# Minibinder variants against a Streptomyces secreted protein/lipoprotein

The target is a secreted protein/lipoprotein from Streptomyces, possibly a single domain of it.

Target sequence: MAKSEAVATYEQYWEEMERLYADSHNNGTGLKQFAAGAALAGAKADSKAMHDKGNLITGTVAVGTPTVTKVDIDRRIPNVMISSCLDITNWKVVESGTKKALPLPKDRLTKYVVVSTVERWPEGWRVIKDEPQGTKC

Starting binder sequence: SEEEAKREARVAKSRLKSALKNARQKLKEKGDKKNLEKVESILKKTEETPLKPDKYSKQFNTFKSLFKQVAPIAKDVSLVAILLAEYFESKDN

This is the structural model for those sequences.
Amino acid sequence: MAKSEAVATYEQYWEEMERLYADSHNNGTGLKQFAAGAALAGAKADSKAMHDKGNLITGTVAVGTPTVTKVDIDRRIPNVMISSCLDITNWKVVESGTKKALPLPKDRLTKYVVVSTVERWPEGWRVIKDEPQGTKC
Amino acid sequence: SEEEAKREARVAKSRLKSALKNARQKLKEKGDKKNLEKVESILKKTEETPLKPDKYSKQFNTFKSLFKQVAPIAKDVSLVAILLAEYFESKDN
Repeated sequence: MAKSEAVATYEQYWEEMERLYADSHNNGTGLKQFAAGAALAGAKADSKAMHDKGNLITGTVAVGTPTVTKVDIDRRIPNVMISSCLDITNWKVVESGTKKALPLPKDRLTKYVVVSTVERWPEGWRVIKDEPQGTKC
Repeated sequence: SEEEAKREARVAKSRLKSALKNARQKLKEKGDKKNLEKVESILKKTEETPLKPDKYSKQFNTFKSLFKQVAPIAKDVSLVAILLAEYFESKDN
């Protein structure tokens, strides 16, 4: 139950990340339901930086089979760690006015391991940290 | 505030490490030994830079400066590095 709830939160977090990046008027209200801490602050800063230059990130993200690698429920704030294979192959950077895709480096790493920390808050679980590992998957 | 500066320094360090790890992986695949050595040097410097109270703003600028030393290399092989470049630019006054 804790593992399945944390994984569901992690998946909802990425759905909200997609919404955040694709819409310059999204201020992170939906994302706040599933994220906090460094994960929330970083996502908002990234999306704002892209949007301020007139760019959006569109397309879907595939999270692989998210795997709980650590459960620490004996703490005051219980947490789990999740490892997933994040696939951003289908992300595009587009100009919001023209809808035209900008070129991206052809040799970019598009599928890589991310380790995330998810805490159990009274109001529900929150992704608090999201760390790309630089490991291909 | 000190809390905000601490958060920004921690975020900058963590994201720089992630961008450099992604770049390191692609540079290894390409066999680009010279650029790999430079990225690994900056990654090591990033890991060795401590986060200390009352120095968070200076440490944030250190991470920005370290990234600038490898930004063209990293941005050519990592969307994570492209996003980090935008992040650092958004923090300039």

All structures and binding outcomes here are computed predictions, and none has been measured in an experiment.

## Trial 1

Q: Is V77M/L79Y predicted to strengthen binding?

A: No, predicted binding gets much weaker. In the starting binder, Val77 on helix 3 forms a backbone-to-backbone hydrogen bond with target Leu109, and Leu79 on helix 4 rests against target Ile88. The variant cannot be placed reliably on the target, and neither mutation can be blamed alone.

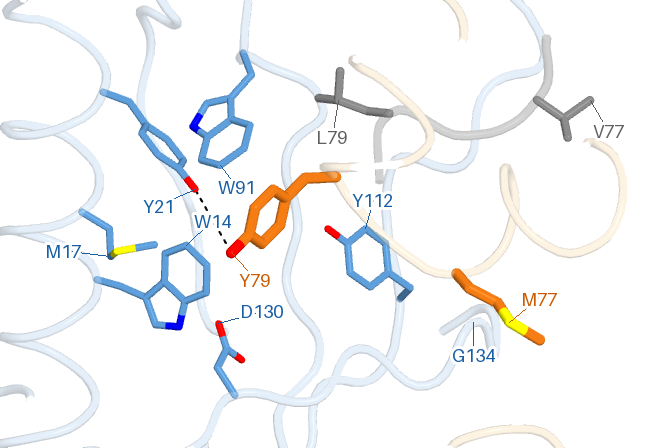
V77M/L79Y is shown with old side chains in gray, new ones in orange, and target residues including Trp91 and Tyr112 in blue. In every panel, a dashed line is a polar contact in that particular model; the discussion ignores those that don't recur across predictions.

## Trial 2

Q: Up, down or flat: how does V77Y affect predicted binding?

A: Up, by a lot. Binder Tyr77 keeps valine's backbone hydrogen bond to target Leu109 and adds packing against target Asp107. The ring's longer reach probably explains the gain, despite some contacts lost elsewhere. This becomes the best design so far.

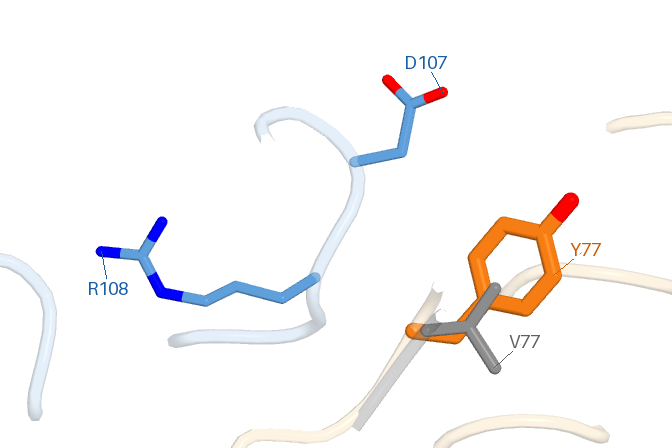
V77Y is shown with target Asp107 and Arg108.

## Trial 3

Q: Does the N22H variant lose predicted affinity?

A: Yes, predicted affinity is lost. On binder helix 1, His22 lies against target Leu109 and Tyr112, as asparagine does, and adds a hydrogen bond to the target's Gln133 backbone. However, binder Arg15, Lys21 and Gln25 give up contacts, so the rigid ring may sit awkwardly. Asn22 stays.

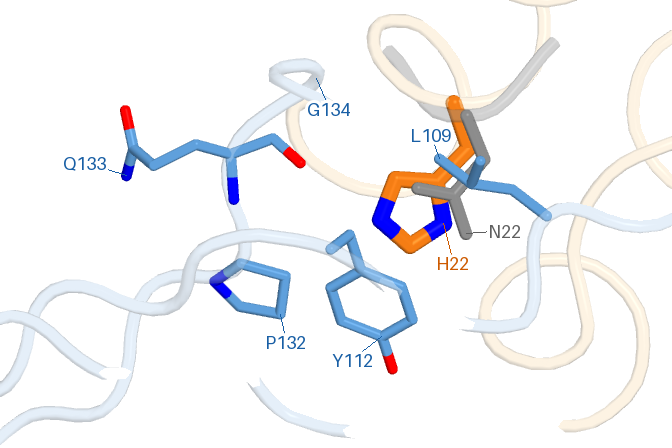
N22H is shown with target Leu109, Tyr112 and Gln133.

## Trial 4

Q: Does R15K strengthen modelled binding?

A: No, modelled binding stays about the same. At this helix 1 position, either residue forms a salt bridge with target Asp46 and a hydrogen bond to the target's Gly42 backbone. Both long, positive side chains seem to serve, and the binder keeps Arg15.

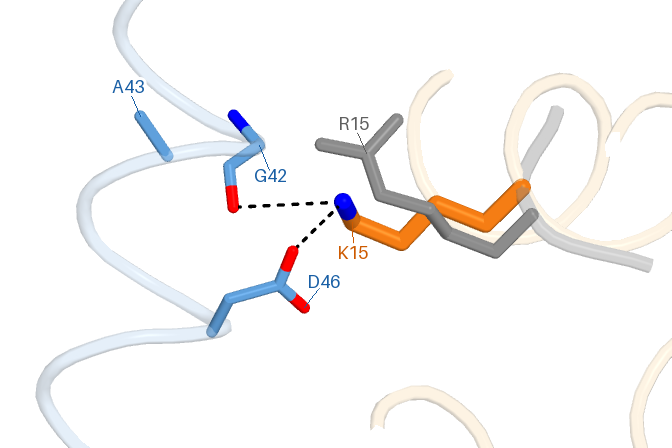
R15K is shown with target Gly42, Ala43 and Asp46.

## Trial 5

Q: Up, down or flat: what does D76K do to computed binding?

A: Flat. Binder residue 76, on helix 3, only grazes target Pro105, Asp107 and Arg108 in either form, which may be why reversing its charge matters so little. Asp76 stays.

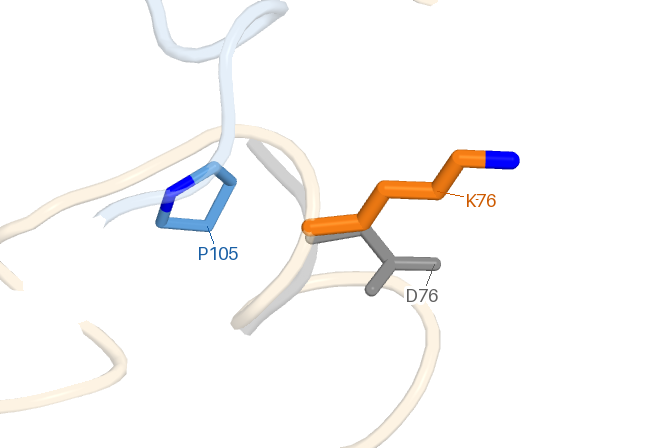
D76K is shown with target Pro105.

## Trial 6

Q: Is the N22R variant expected to lose affinity?

A: Yes, a large loss is predicted. Binder Asn22 nestles against target Leu109 and Tyr112, whereas the arginine variant has no dependable bound arrangement. A long, charged side chain may be hard to accommodate beside these largely nonpolar residues. The mutation is dropped.

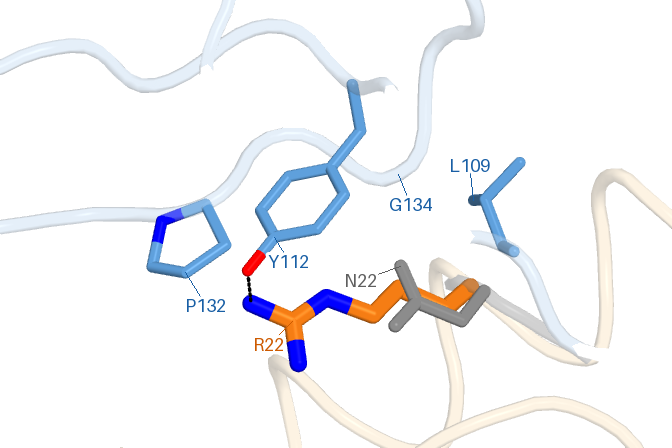
N22R is shown with target Leu109, Tyr112, Pro132 and Gly134.

## Trial 7

Q: Does Y77Q strengthen predicted binding?

A: No, predicted binding gets weaker. Binder Gln77 retains the backbone hydrogen bond to target Leu109 but loses the packing against target Asp107. This supports the idea that the ring itself contributes, and Tyr77 stays.

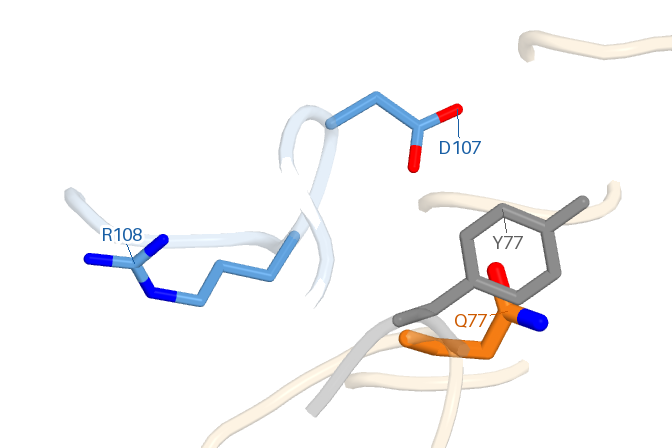
Y77Q is shown with target Asp107 and Arg108.

## Trial 8

Q: Up, down or flat: how does R10H/R15Y affect modelled binding?

A: Down, sharply. On binder helix 1, His10 loses arginine's contact with target Ala38. Binder Tyr15 hydrogen-bonds to the target backbone at Gly42 and Ala43 but, being neutral, cannot keep the salt bridge to target Asp46. That is a plausible cause, though either mutation could contribute. Neither is kept.

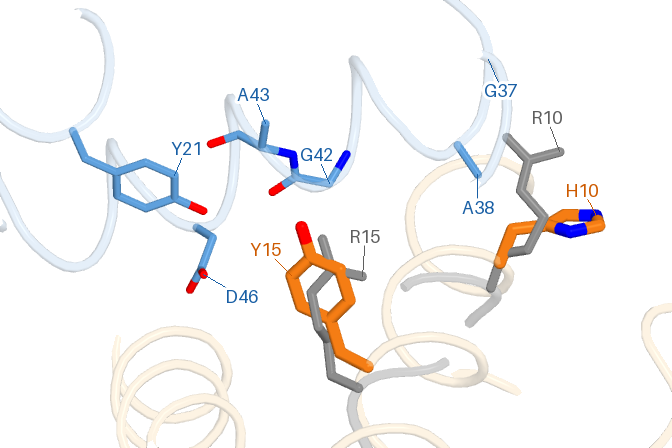
R10H/R15Y is shown with target Ala38, Gly42, Ala43 and Asp46.

## Trial 9

Q: Does the E86L variant lose computed affinity?

A: No, computed affinity is preserved. On binder helix 4, leucine leans against target Lys53 just as glutamate does, suggesting that this contact does not need a negative charge. Glu86 stays.

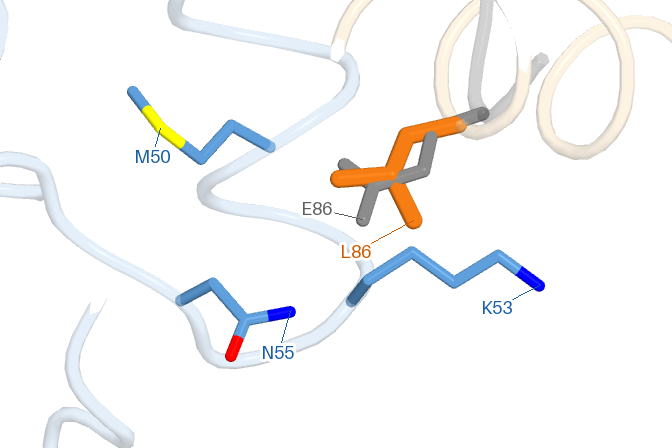
E86L is shown with target Met50, Lys53 and Asn55.

## Trial 10

Q: Is K21W expected to strengthen binding?

A: No, predicted binding gets far weaker. Lys21 on binder helix 1 touches target Gln133, and tryptophan touches both that residue and target Gly134. The contacts do not explain the drop, though the added bulk or lost charge might. Lys21 stays.

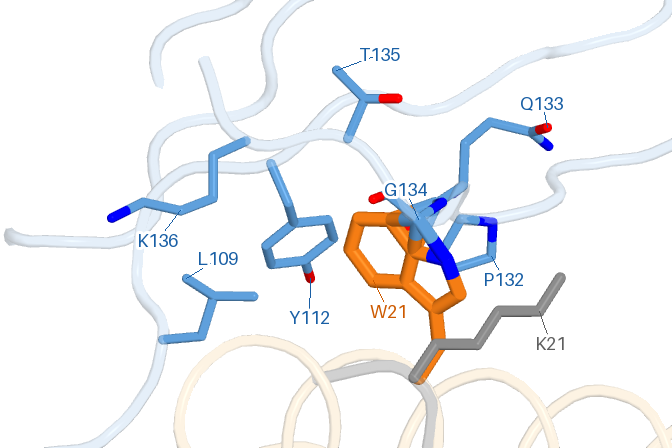
K21W is shown with target residues including Gln133 and Gly134.

## Trial 11

Q: Up, down or flat: where does N22Q take predicted binding?

A: Up. Binder Gln22 keeps the packing against target Leu109 and Tyr112 and adds a hydrogen bond to the target's Gln133 backbone. Binder Ser18 also regains one to the target's Pro132 backbone. The histidine variant makes these same bonds yet fares worse, so glutamine's flexible, neutral side chain may simply fit with less strain. The best design so far now carries N22Q/V77Y.

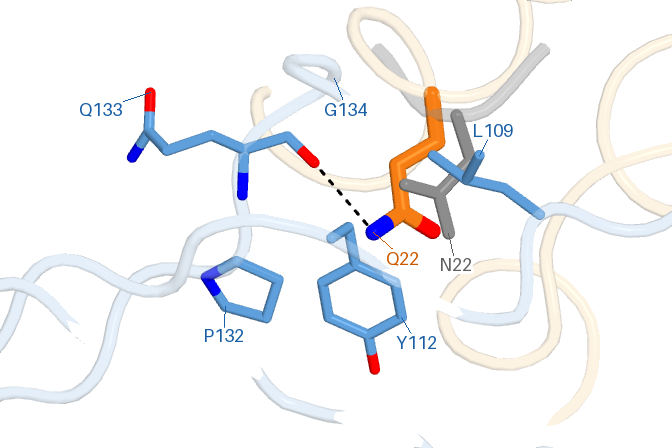
N22Q is shown with target Leu109, Tyr112, Pro132 and Gln133.

## Trial 12

Q: Does the R15V/S78T variant lose modelled affinity?

A: Yes, modelled affinity falls. Binder Val15 has no lasting hold on the target, whereas arginine reaches target Gly42 and Asp46. Binder loop residue 78 only brushes target Arg108 before and after. The missing salt bridge is the likelier cause, although the trial does not isolate it. Both mutations are dropped.

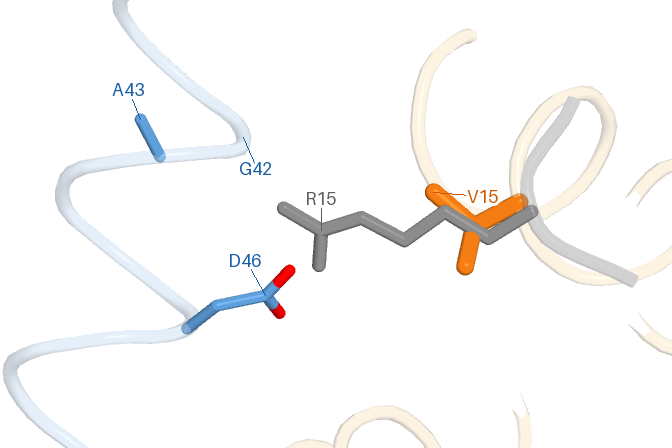
R15V is shown with target Gly42, Ala43 and Asp46.

## Trial 13

Q: With Gln22 now in the binder, does D76K strengthen predicted binding?

A: No, predicted binding again stays about the same. Either side chain remains at the fringe of target Pro105, Asp107 and Arg108. The binder keeps Asp76.

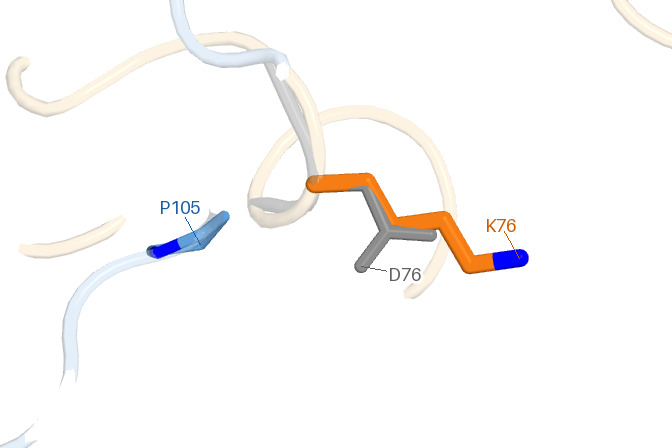
D76K is shown with target Pro105.

## Trial 14

Q: Up, down or flat: how does Q25F affect computed binding?

A: Flat. On binder helix 1, phenylalanine keeps glutamine's contact with target Lys136 and trades target Gly134 for Leu109. Any benefit from this nonpolar packing may be offset by losses elsewhere, including the salt bridge from binder Glu29 to target Lys136. Gln25 stays.

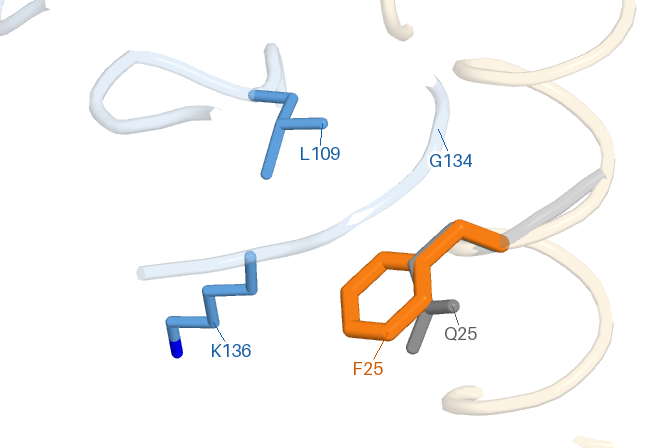
Q25F is shown with target Leu109, Gly134 and Lys136.

## Trial 15

Q: Does the K30R variant lose predicted affinity?

A: No, predicted affinity is preserved. Lys30 on binder helix 1 scarcely reaches target Asp107, while arginine forms a salt bridge with it. The pairing may only just repay the cost of pulling water off both charges. Lys30 stays.

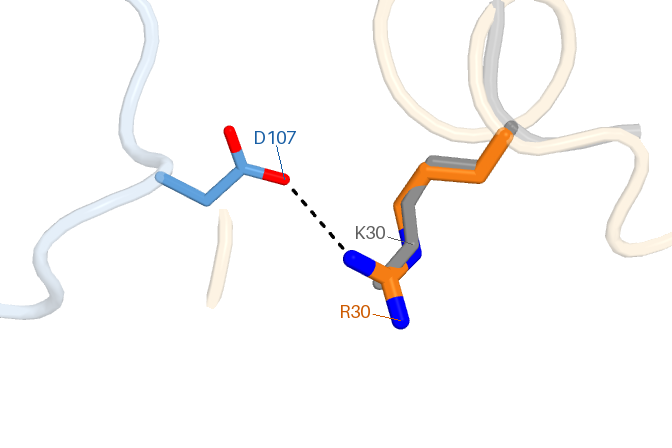
K30R is shown with target Asp107.

## Trial 16

Q: Does Y87L/E89W strengthen modelled binding?

A: No, modelled binding is about the same. On binder helix 4, Leu87 takes over tyrosine's packing against target Ala45, while Trp89 loses glutamate's salt bridge to target Lys53 and finds no stable partner. The pair is tolerated but not kept.

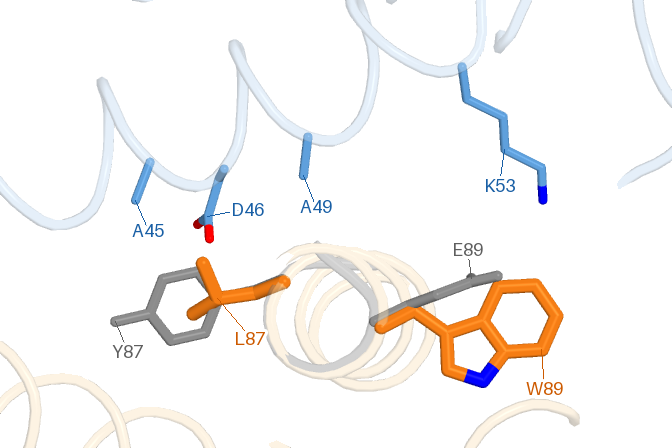
Y87L/E89W is shown with target Ala45, Asp46, Ala49 and Lys53.

## Trial 17

Q: Up, down or flat: what does R7L/R15K do to predicted binding?

A: Up. On binder helix 1, Leu7 covers target Gly37 as well as Ala41, which arginine already touches. Binder Lys15 keeps the salt bridge to target Asp46 and restores a hydrogen bond to the target's Gly42 backbone. Leucine may suit the small glycine and alanine surfaces, but R15K was tested alone only before N22Q, so the credit remains uncertain. Both mutations join the best design so far.

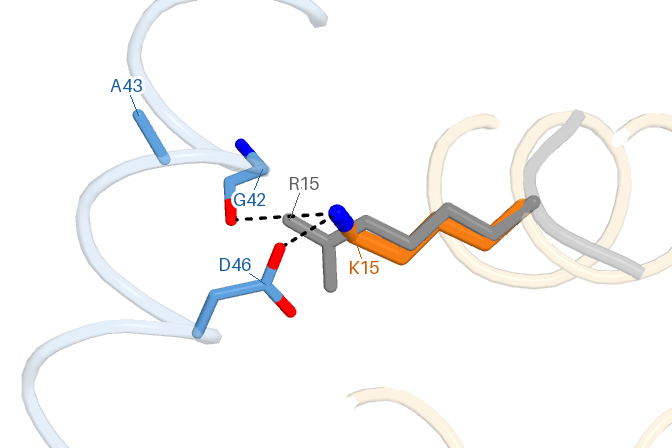
R15K is shown with target Gly42, Ala43 and Asp46.

## Trial 18

Q: Is the L83N variant expected to lose affinity?

A: No, predicted affinity is preserved. Leu83 on binder helix 4 sits against target Asp46 and Ile57, which the polar asparagine only skims. A new hydrogen bond from binder Ser14 to target Glu131 and a salt bridge from binder Lys30 to target Asp107 may compensate. Leu83 stays.

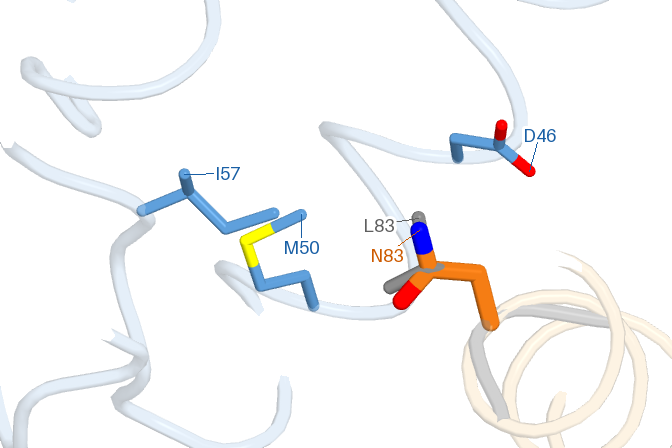
L83N is shown with target Asp46, Met50 and Ile57.

## What this target wants

The best design overall comes from trial 17 and carries R7L/R15K/N22Q/V77Y. Its interface is modelled with confidence, and its predicted binding is far better than that of the starting binder.

Final binder sequence: SEEEAKLEARVAKSKLKSALKQARQKLKEKGDKKNLEKVESILKKTEETPLKPDKYSKQFNTFKSLFKQVAPIAKDYSLVAILLAEYFESKDN

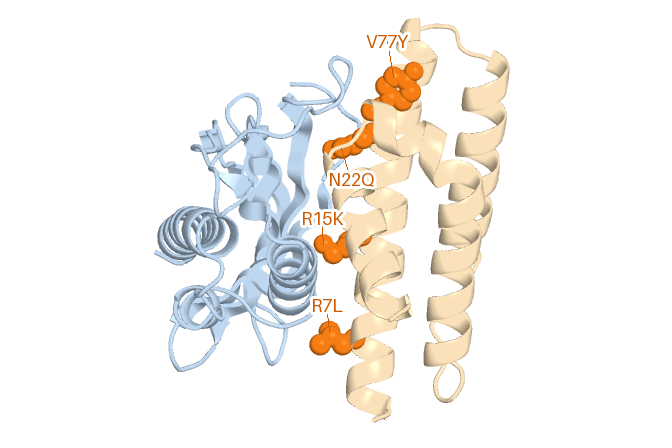
The final complex shows the target in pale blue and the binder in pale orange, with side chains that differ from the start as orange spheres.

The predictions favor three main features in the binder. At position 77, tyrosine adds ring packing against target Asp107 to a backbone hydrogen bond with target Leu109. At position 22, neutral, flexible glutamine fits against target Leu109 and Tyr112 while reaching the target's Gln133 backbone. At position 15, a positive lysine or arginine pairs with target Asp46. Alongside binder Lys15, nonpolar Leu7 is also favored, lying over target Gly37 and Ala41.

The predictions disfavor histidine or arginine at binder position 22, tryptophan at 21, and glutamine in place of Tyr77. They also disfavor V77M/L79Y and both pairs that remove the charge at position 15. The mutations tried at binder positions 25, 30, 76, 83, 86, 87 and 89 change predicted binding little, even when they add a contact or a salt bridge.